# Mutations in a minibinder directed at a class I/II-fold aminotransferase

Target, an aminotransferase class I/II-fold pyridoxal phosphate-dependent enzyme from Pseudomonadota (possibly a single domain of it): MGICGSVIDEAIAAQVLEQRDRLLSDTHARIGQRLKTMREWIAGEPLVDWVEPTGGVVCLPHLSGLVGRDMTRFHQRLLADHGTYVGPGHWFDMPAQFVRIGFDWPTAAELQQGLAGISAAMRVELAAS

Starting design, a 65-residue minibinder: GPSLLERFAEAEGLDYDKLSPFQRRFLARHVRNALEADDADPGQPFRLPPERREVFRAIVEEYPQ

Predicted complex (target, then binder):
């Protein structure tokens, strides 16, 4: 019963700290990959610009190509046609062409598909009369 | 009467009756994510205004999944 209780406790604590460090490292790497995906989308999508976030897992891109367009219709089509939704700017007292994108909570594939859907829906909106 | 999620969707310009059950759940998930992100990082650059936070909290409580 009383053998090396403190040694066992030290071994468990060391194991917990090592697992915590691994989990934190994995999380930082995942967030970095998601931010890289966002940067690549912004760089390749001329209809969008942003102030790149300095931290966190959300961003507020500006759909500058849709200035003057019907954003309600854009959001309706995005959801109906692509199964994607982004937080409208008015949720945050921002102009309607800003959108909130949380880039860590979807899978990597879901994020890629969602961004492609946004790009496609923007072009449909621009082609509409 | 209509649920809080339905009233919210209609106020956002979405036709709730045309949304599938899956799309309705997805909308609720986005409301939850926006609220949780706002709660988790009070220093983030874009905050939900207090009144909208309360609306979102009520929706999340009514639509827990």
């Amino acid at each position: 019963m009383g053998i090396c209780g403190s040694v066992i406790d030290e071994a468990i604590a060391a194991q917990v700290l090592e697992q915590r460090d691994r989990l934190l490292s994995d999380t930082h790497a995942r967030i970095g990959q998601r931010l890289k995906t966002m940067r690549e989308w912004i760089a390749g999508e001329p209809l969008v610009d942003w102030v790149e976030p300095t931290g966190g897992v959300v961003c507020l891109p500006h759909l500058s190509g849709l200035v003057g367009r019907d954003m309600t219709r854009f959001h309706q089509r995005l959801l109906a046609d692509h199964g994607t939704y982004v937080g409208p700017g008015h949720w945050f007292d921002m102009p309607a062409q800003f959108v909130r994108i949380g880039f860590d909570w979807p899978t990597a594939a879901e994020l890629q598909q969602g961004l492609a859907g946004i790009s496609a829906a923007m072009r449909v909106e621009l082609a509409a009369s | 009467g209509p649920s809080l999620l339905e009233r919210f969707a209609e106020a956002e310009g979405l036709d709730y009756d045309k949304l599938s059950p899956f799309q309705r759940r997805f909308l609720a998930r986005h409301v939850r994510n926006a609220l949780e992100a706002d709660d988790a990082d009070p220093g983030q650059p874009f905050r939900l205004p207090p009144e909208r936070r309360e609306v979102f909290r009520a929706i999340v409580e009514e639509y827990p999944q």

The site combined the target's aromatic Y85, W91, F92 and W105 with aliphatic L79 and polar Q76, H90 and R100. In the starting complex, binder F8, A34, L48, R52 and F56 surrounded target W91, while binder E12 hydrogen-bonded to target H90 and W91. The binder's second helix ran past target L79 and Y85 toward R100 and W105.

All structures and binding outcomes came from computational prediction, not measurement. Each candidate was made from, and compared with, the best design up to that point, called the working design.

(1) F22->L, in helix 2, underperformed in silico and was not kept. Neither side chain made a lasting contact with the target, so the contacts did not explain the decline.

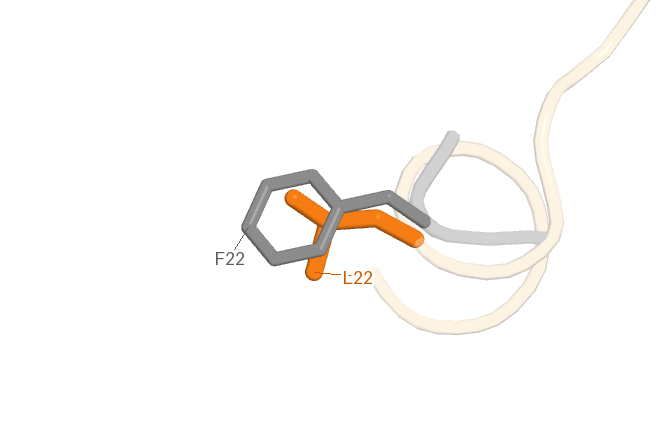
Binder F22->L, with the old side chain gray and the new one orange; target residues, blue in the close-ups, are too distant to appear here. Throughout, dashed lines are the polar contacts of just the one model drawn; the discussion ignores those that don't recur across predictions.

(2) E12->L, in helix 1, was predicted to be severely damaging and was discarded. The glutamate had hydrogen-bonded to target H90 and W91, whereas the mutant could not be placed reliably on the target. A leucine side chain cannot accept hydrogen bonds from ring NH groups, a likely reason for the loss.

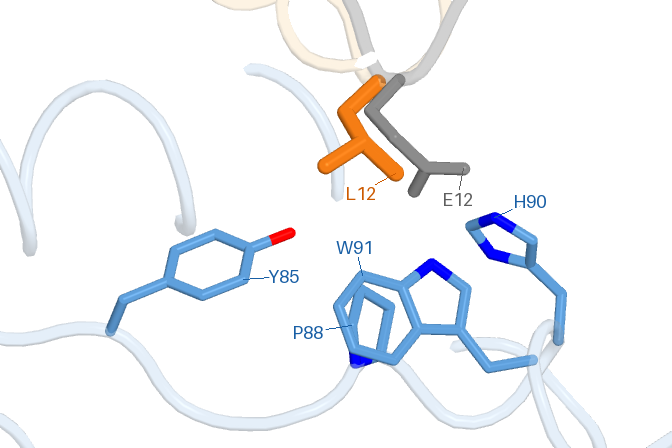
Binder E12->L with target Y85, P88, H90 and W91.

(3) A34->K, in helix 2, had a strongly negative predicted effect and was rejected. Alanine had rested against target W91 and R100, and with lysine no dependable binding arrangement emerged. A long, positive side chain probably fitted poorly in a tight space beside an arginine.

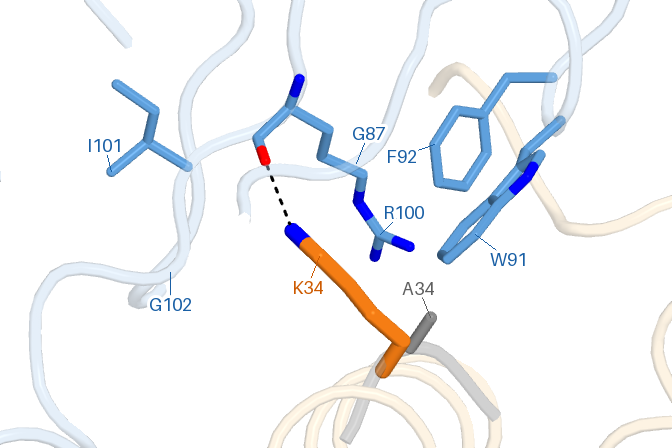
Binder A34->K with target W91, F92, R100 and their neighbours.

(4) With the loop mutations L19->Y and Q44->A, predicted affinity decreased, and neither was retained. Tyrosine preserved the contact with target L79 and also reached A80, while alanine gave up a marginal contact with target V58. Binder L14 and Q23 gained contacts too, leaving the decline unexplained and attributable to neither mutation alone.

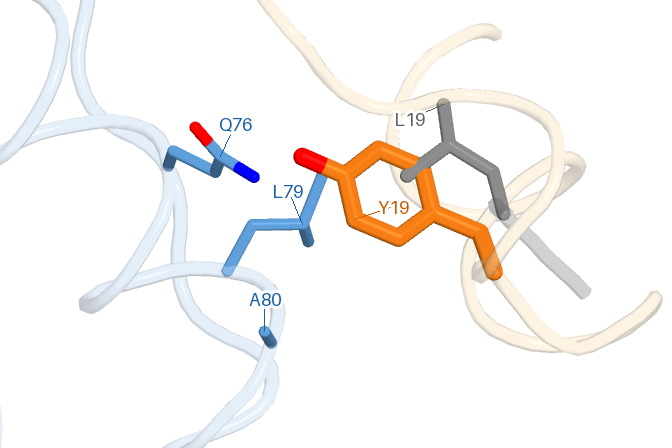
Binder L19->Y with target Q76, L79 and A80.

(5) F26->L, in helix 2, outperformed the starting sequence in silico and entered the working design. Phenylalanine had lain against target L79 and T84; leucine met T84 and Y85. Binder Q23, H30 and A34 gained packing against target L79, W91 and F92, respectively, although binder H30 and N33 lost theirs against target W105. The smaller side chain may have let the helix settle more favorably.

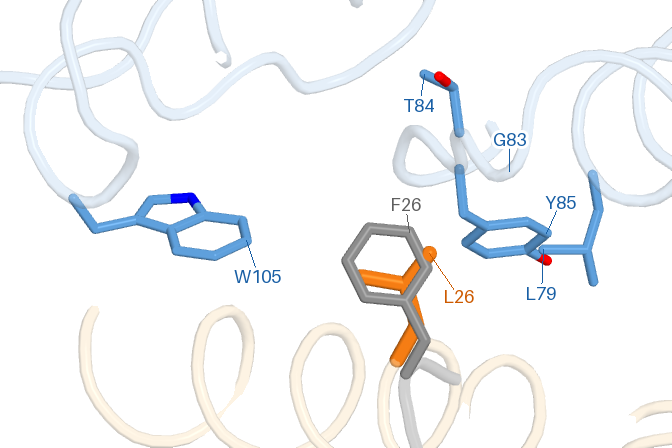
Binder F26->L with target L79, G83, T84, Y85 and W105.

(6) G13->Y, in the loop after helix 1, was predicted to destabilize the complex greatly and was dropped. Glycine had only grazed target T72 and Q76, whereas tyrosine engaged target M71, T72, H75, P88, H90 and A96. However, the binder shifted, its F8 leaving target W91 and its E12 losing the hydrogen bond to target H90. Accommodating the ring apparently cost more than its contacts returned.

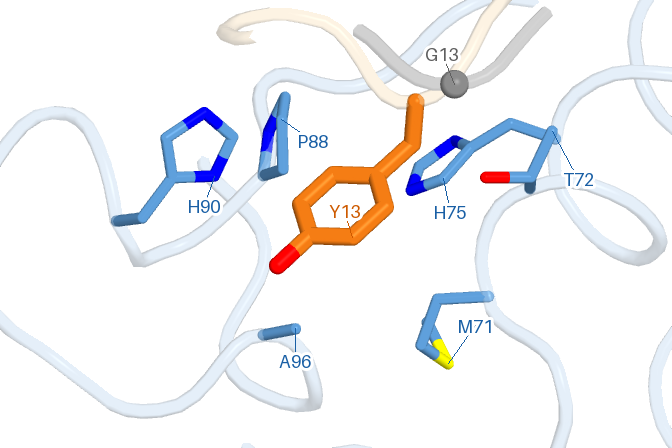
Binder G13->Y with target M71, T72, H75, P88, H90 and A96, the old binder superimposed on the new pose.

(7) L48->E, in the loop before helix 3, sharply decreased predicted affinity and was not adopted. Leucine had covered target W91 and F92. Glutamate still reached F92 and formed a salt bridge with target R100, but no longer packed against W91. The ion pair presumably could not repay the cost of placing a charge against an aromatic patch.

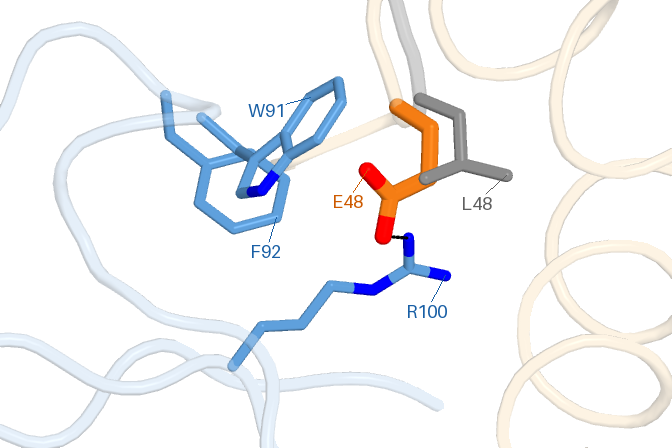
Binder L48->E with target W91, F92 and R100, the old binder superimposed on the new pose.

(8) V31->M, in helix 2, underperformed by a wide margin in silico, so valine stayed. Both residues only brushed target W91, but binder A34, F46 and P49 lost their contacts with target W91, F92 and D93, respectively. The longer side chain may have disturbed the packing around it.

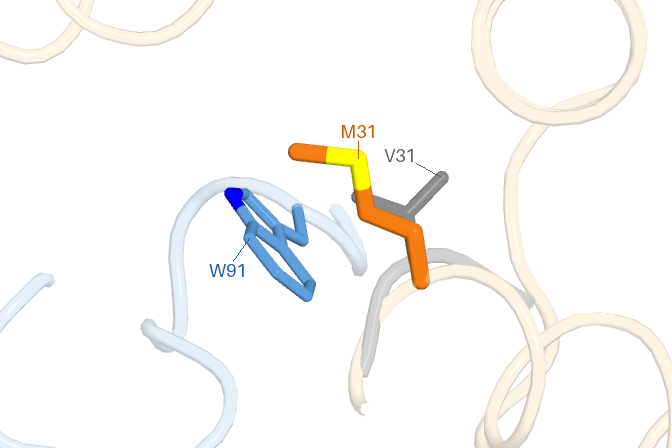
Binder V31->M with target W91.

(9) H30->A, in helix 2, was predicted to be advantageous and joined L26 in the working design. Histidine had contacted target Y85 and W91 and hydrogen-bonded to the Y85 backbone; alanine kept only the packing against Y85. Among other adjustments, binder L14 moved from target L79 to Y85, and binder L26 from target Y85 to L79 and G83. A better fit around the small, helix-favoring residue plausibly outweighed the lost bond.

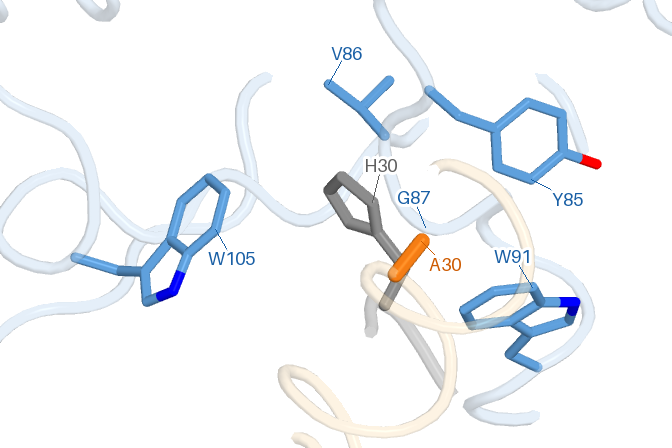
Binder H30->A with target Y85, V86, G87, W91 and W105.

(10) Q23->E in helix 2 and R52->E in helix 3 were together predicted to be highly damaging, and both were discarded. Position 23 remained against target L79. Arginine had packed against target W91 and hydrogen-bonded to its backbone, whereas E52 scarcely reached it. This pointed toward position 52, although the mutations were not separated and both made the binder more negative.

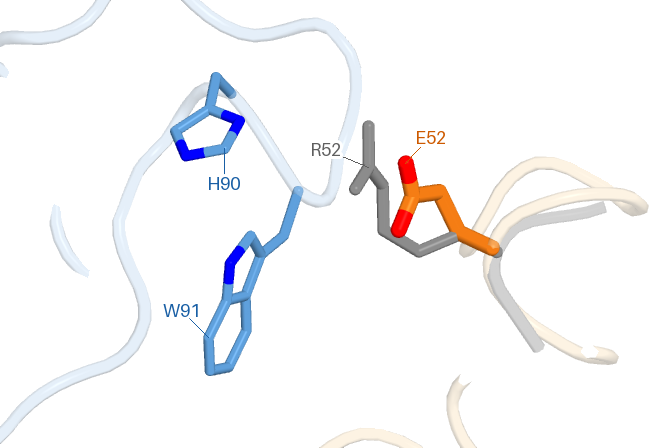
Binder R52->E with target H90 and W91.

(11) For E12->D in helix 1 with N33->R in helix 2, the predicted effect was strongly negative, and the working design stood. Aspartate still hydrogen-bonded to target H90 and W91. Arginine stayed against target W105, but the backbone hydrogen bond to target R100 passed from binder position 33 to A34. Binder D38 gained a salt bridge with R100, and binder F46 left target V58. These exchanges neither explained so large a decline nor singled out one mutation.

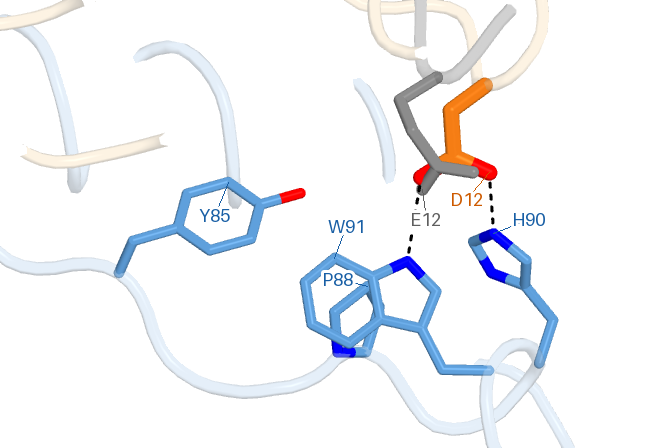
Binder E12->D with target Y85, P88, H90 and W91.

(12) L27->F in helix 2 and R47->M in the following loop were predicted to stabilize the complex, and both were carried forward. Phenylalanine, like leucine, lay against target Y85. Methionine kept a faint contact with target F92 and added one with R100. Target R100 gained a salt bridge with binder D38 and bonded to the backbone of binder A34 in place of N33. Binder L14 regained target L79, while binder F46 lost target V58 and C59. Aromatic pairing with Y85, removal of a positive charge near R100, or both could have been responsible.

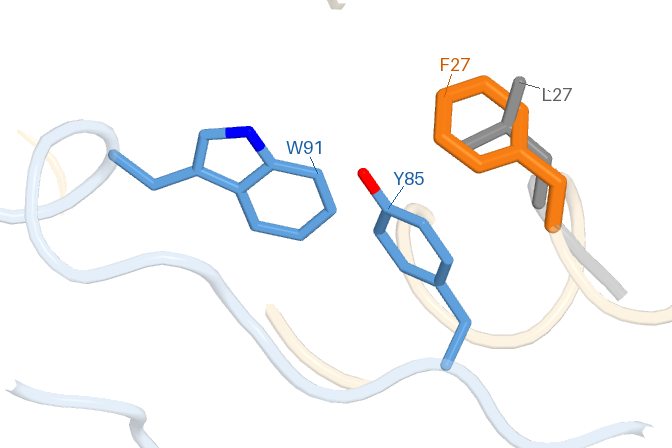
Binder L27->F with target Y85 and W91.

(13) With E12->I, in helix 1, predicted affinity decreased steeply, and glutamate was retained. Isoleucine replaced the hydrogen bonds to target H90 and W91 with glancing contacts, and binder G13, Q23 and V31 lost their interactions with target Q76, L79 and W91, respectively. Together with candidate 2, this suggested that position 12 needed a hydrogen-bond acceptor.

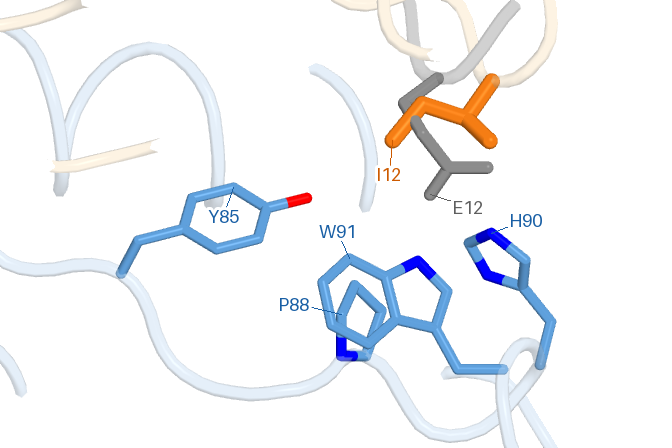
Binder E12->I with target Y85, P88, H90 and W91.

(14) G13->H in the loop after helix 1 and V31->Y in helix 2 underperformed severely in silico and were rejected. The glycine backbone had hydrogen-bonded to target Q76, and valine had rested on target W91; the double mutant yielded no reliable model of the complex. Added bulk at either position could have been the cause, as both had already fared poorly when enlarged singly.

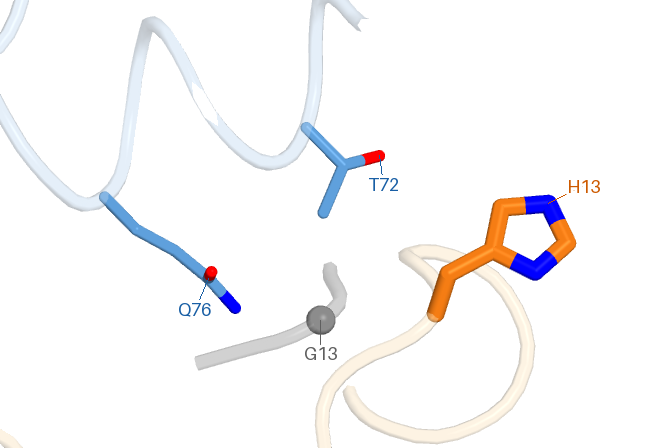
Binder G13->H with target T72 and Q76.

(15) G13->N and V31->F, at the same positions, had a negative predicted effect and were not kept. Asparagine lost the bond to target Q76 and only skimmed T72, while phenylalanine traded target W91 for a light touch on Y85. The backbone of binder D15 took up the Q76 bond, but binder L14, Q23 and L26 all left target L79. The larger residues seemed to alter how the binder sat, though their separate shares were unknown.

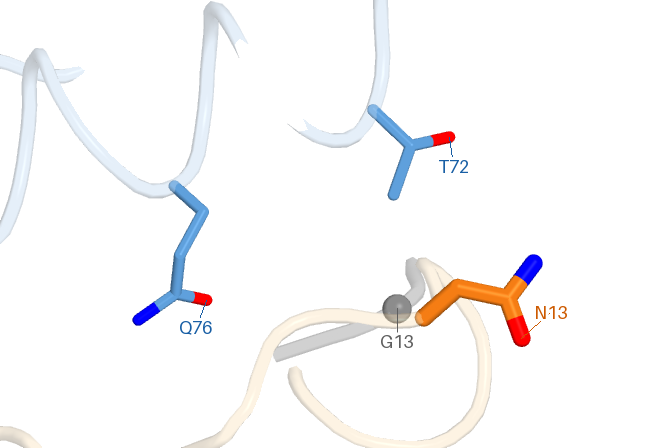
Binder G13->N with target T72 and Q76.

(16) L14->G in the loop after helix 1 and L26->Y in helix 2 were predicted to destabilize the complex substantially, so both leucines stayed. L14 had spanned target Q76, L79 and Y85, whereas glycine hardly reached Q76. Tyrosine kept target G83 but exchanged L79 for T84. Binder V31, F46 and R52 also lost interactions. Reduced hydrophobic cover was a plausible cause, with either mutation possibly contributing.

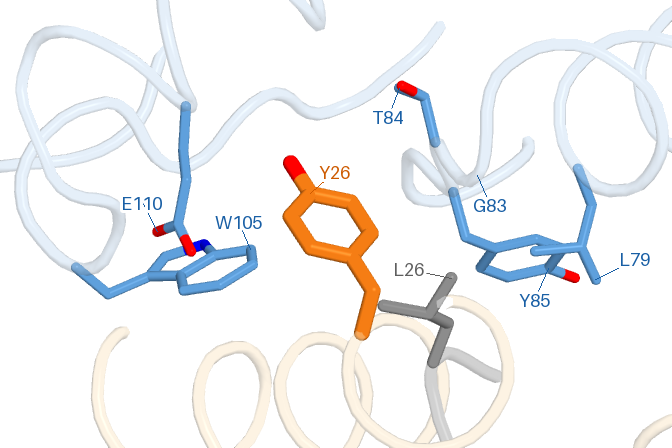
Binder L26->Y with target L79, G83, T84, Y85, W105 and E110.

(17) N33->Y, in helix 2, was predicted to be tolerated, with essentially no change, and was not adopted. Both side chains leaned on target W105. Binder E36 gained packing and a hydrogen bond there, which suggested that extra contact with this tryptophan brought little benefit.

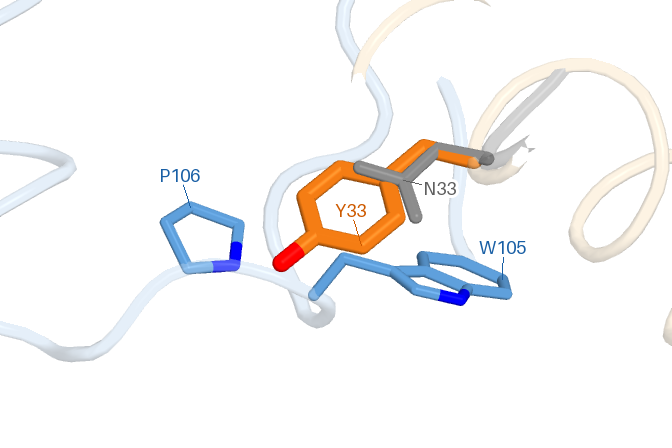
Binder N33->Y with target W105 and P106.

(18) L26->Q in helix 2 and R52->K in helix 3 left predicted affinity about the same, and the working design was unchanged. Glutamine lost target L79 but added a hydrogen bond to the backbone of target G83. Lysine stayed against target W91 without arginine's bonds to the H90 and W91 backbone. A long, positive side chain beside the ring may have mattered more than those bonds, although the two mutations could have offset each other.

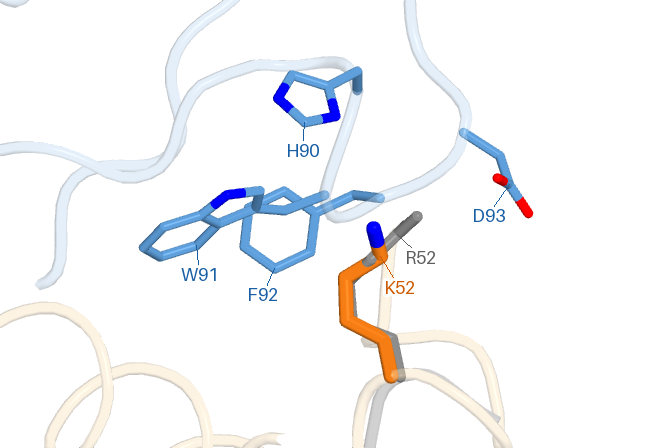
Binder R52->K with target H90, W91, F92 and D93.

The best design overall was candidate 12, carrying F26->L, L27->F, H30->A and R47->M. It far outperformed the starting design in silico, and its interface was predicted with confidence.

Final sequence: GPSLLERFAEAEGLDYDKLSPFQRRLFARAVRNALEADDADPGQPFMLPPERREVFRAIVEEYPQ

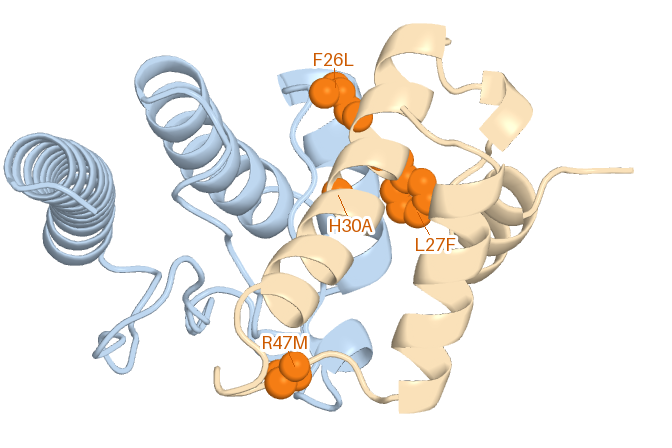
The final complex, with the target pale blue, the binder pale orange and the side chains that differ from the start as orange spheres.

The predictions favored a binder that enclosed target W91 with hydrophobic side chains at F8, V31, A34, L48 and F56 and offered a hydrogen-bond acceptor, E12, to target H90 and W91. A long, positive residue at binder position 52 appeared to suit the same ring, though it was varied only in paired mutations. Along target L79 and Y85, the models favored leucine over phenylalanine at binder position 26 and alanine over histidine at 30, with L14 and L19 supplying further hydrophobic cover. Binder F27 and M47 were favored as a pair, in a design where binder D38 met target R100. Binder position 33, beside target W105, accepted either asparagine or tyrosine.

The predictions argued against aliphatic residues at binder position 12, larger residues at 13 and 31, lysine at 34 and glutamate at 48. New contacts, even a salt bridge, were not favored when they came at the expense of the hydrophobic enclosure of target W91.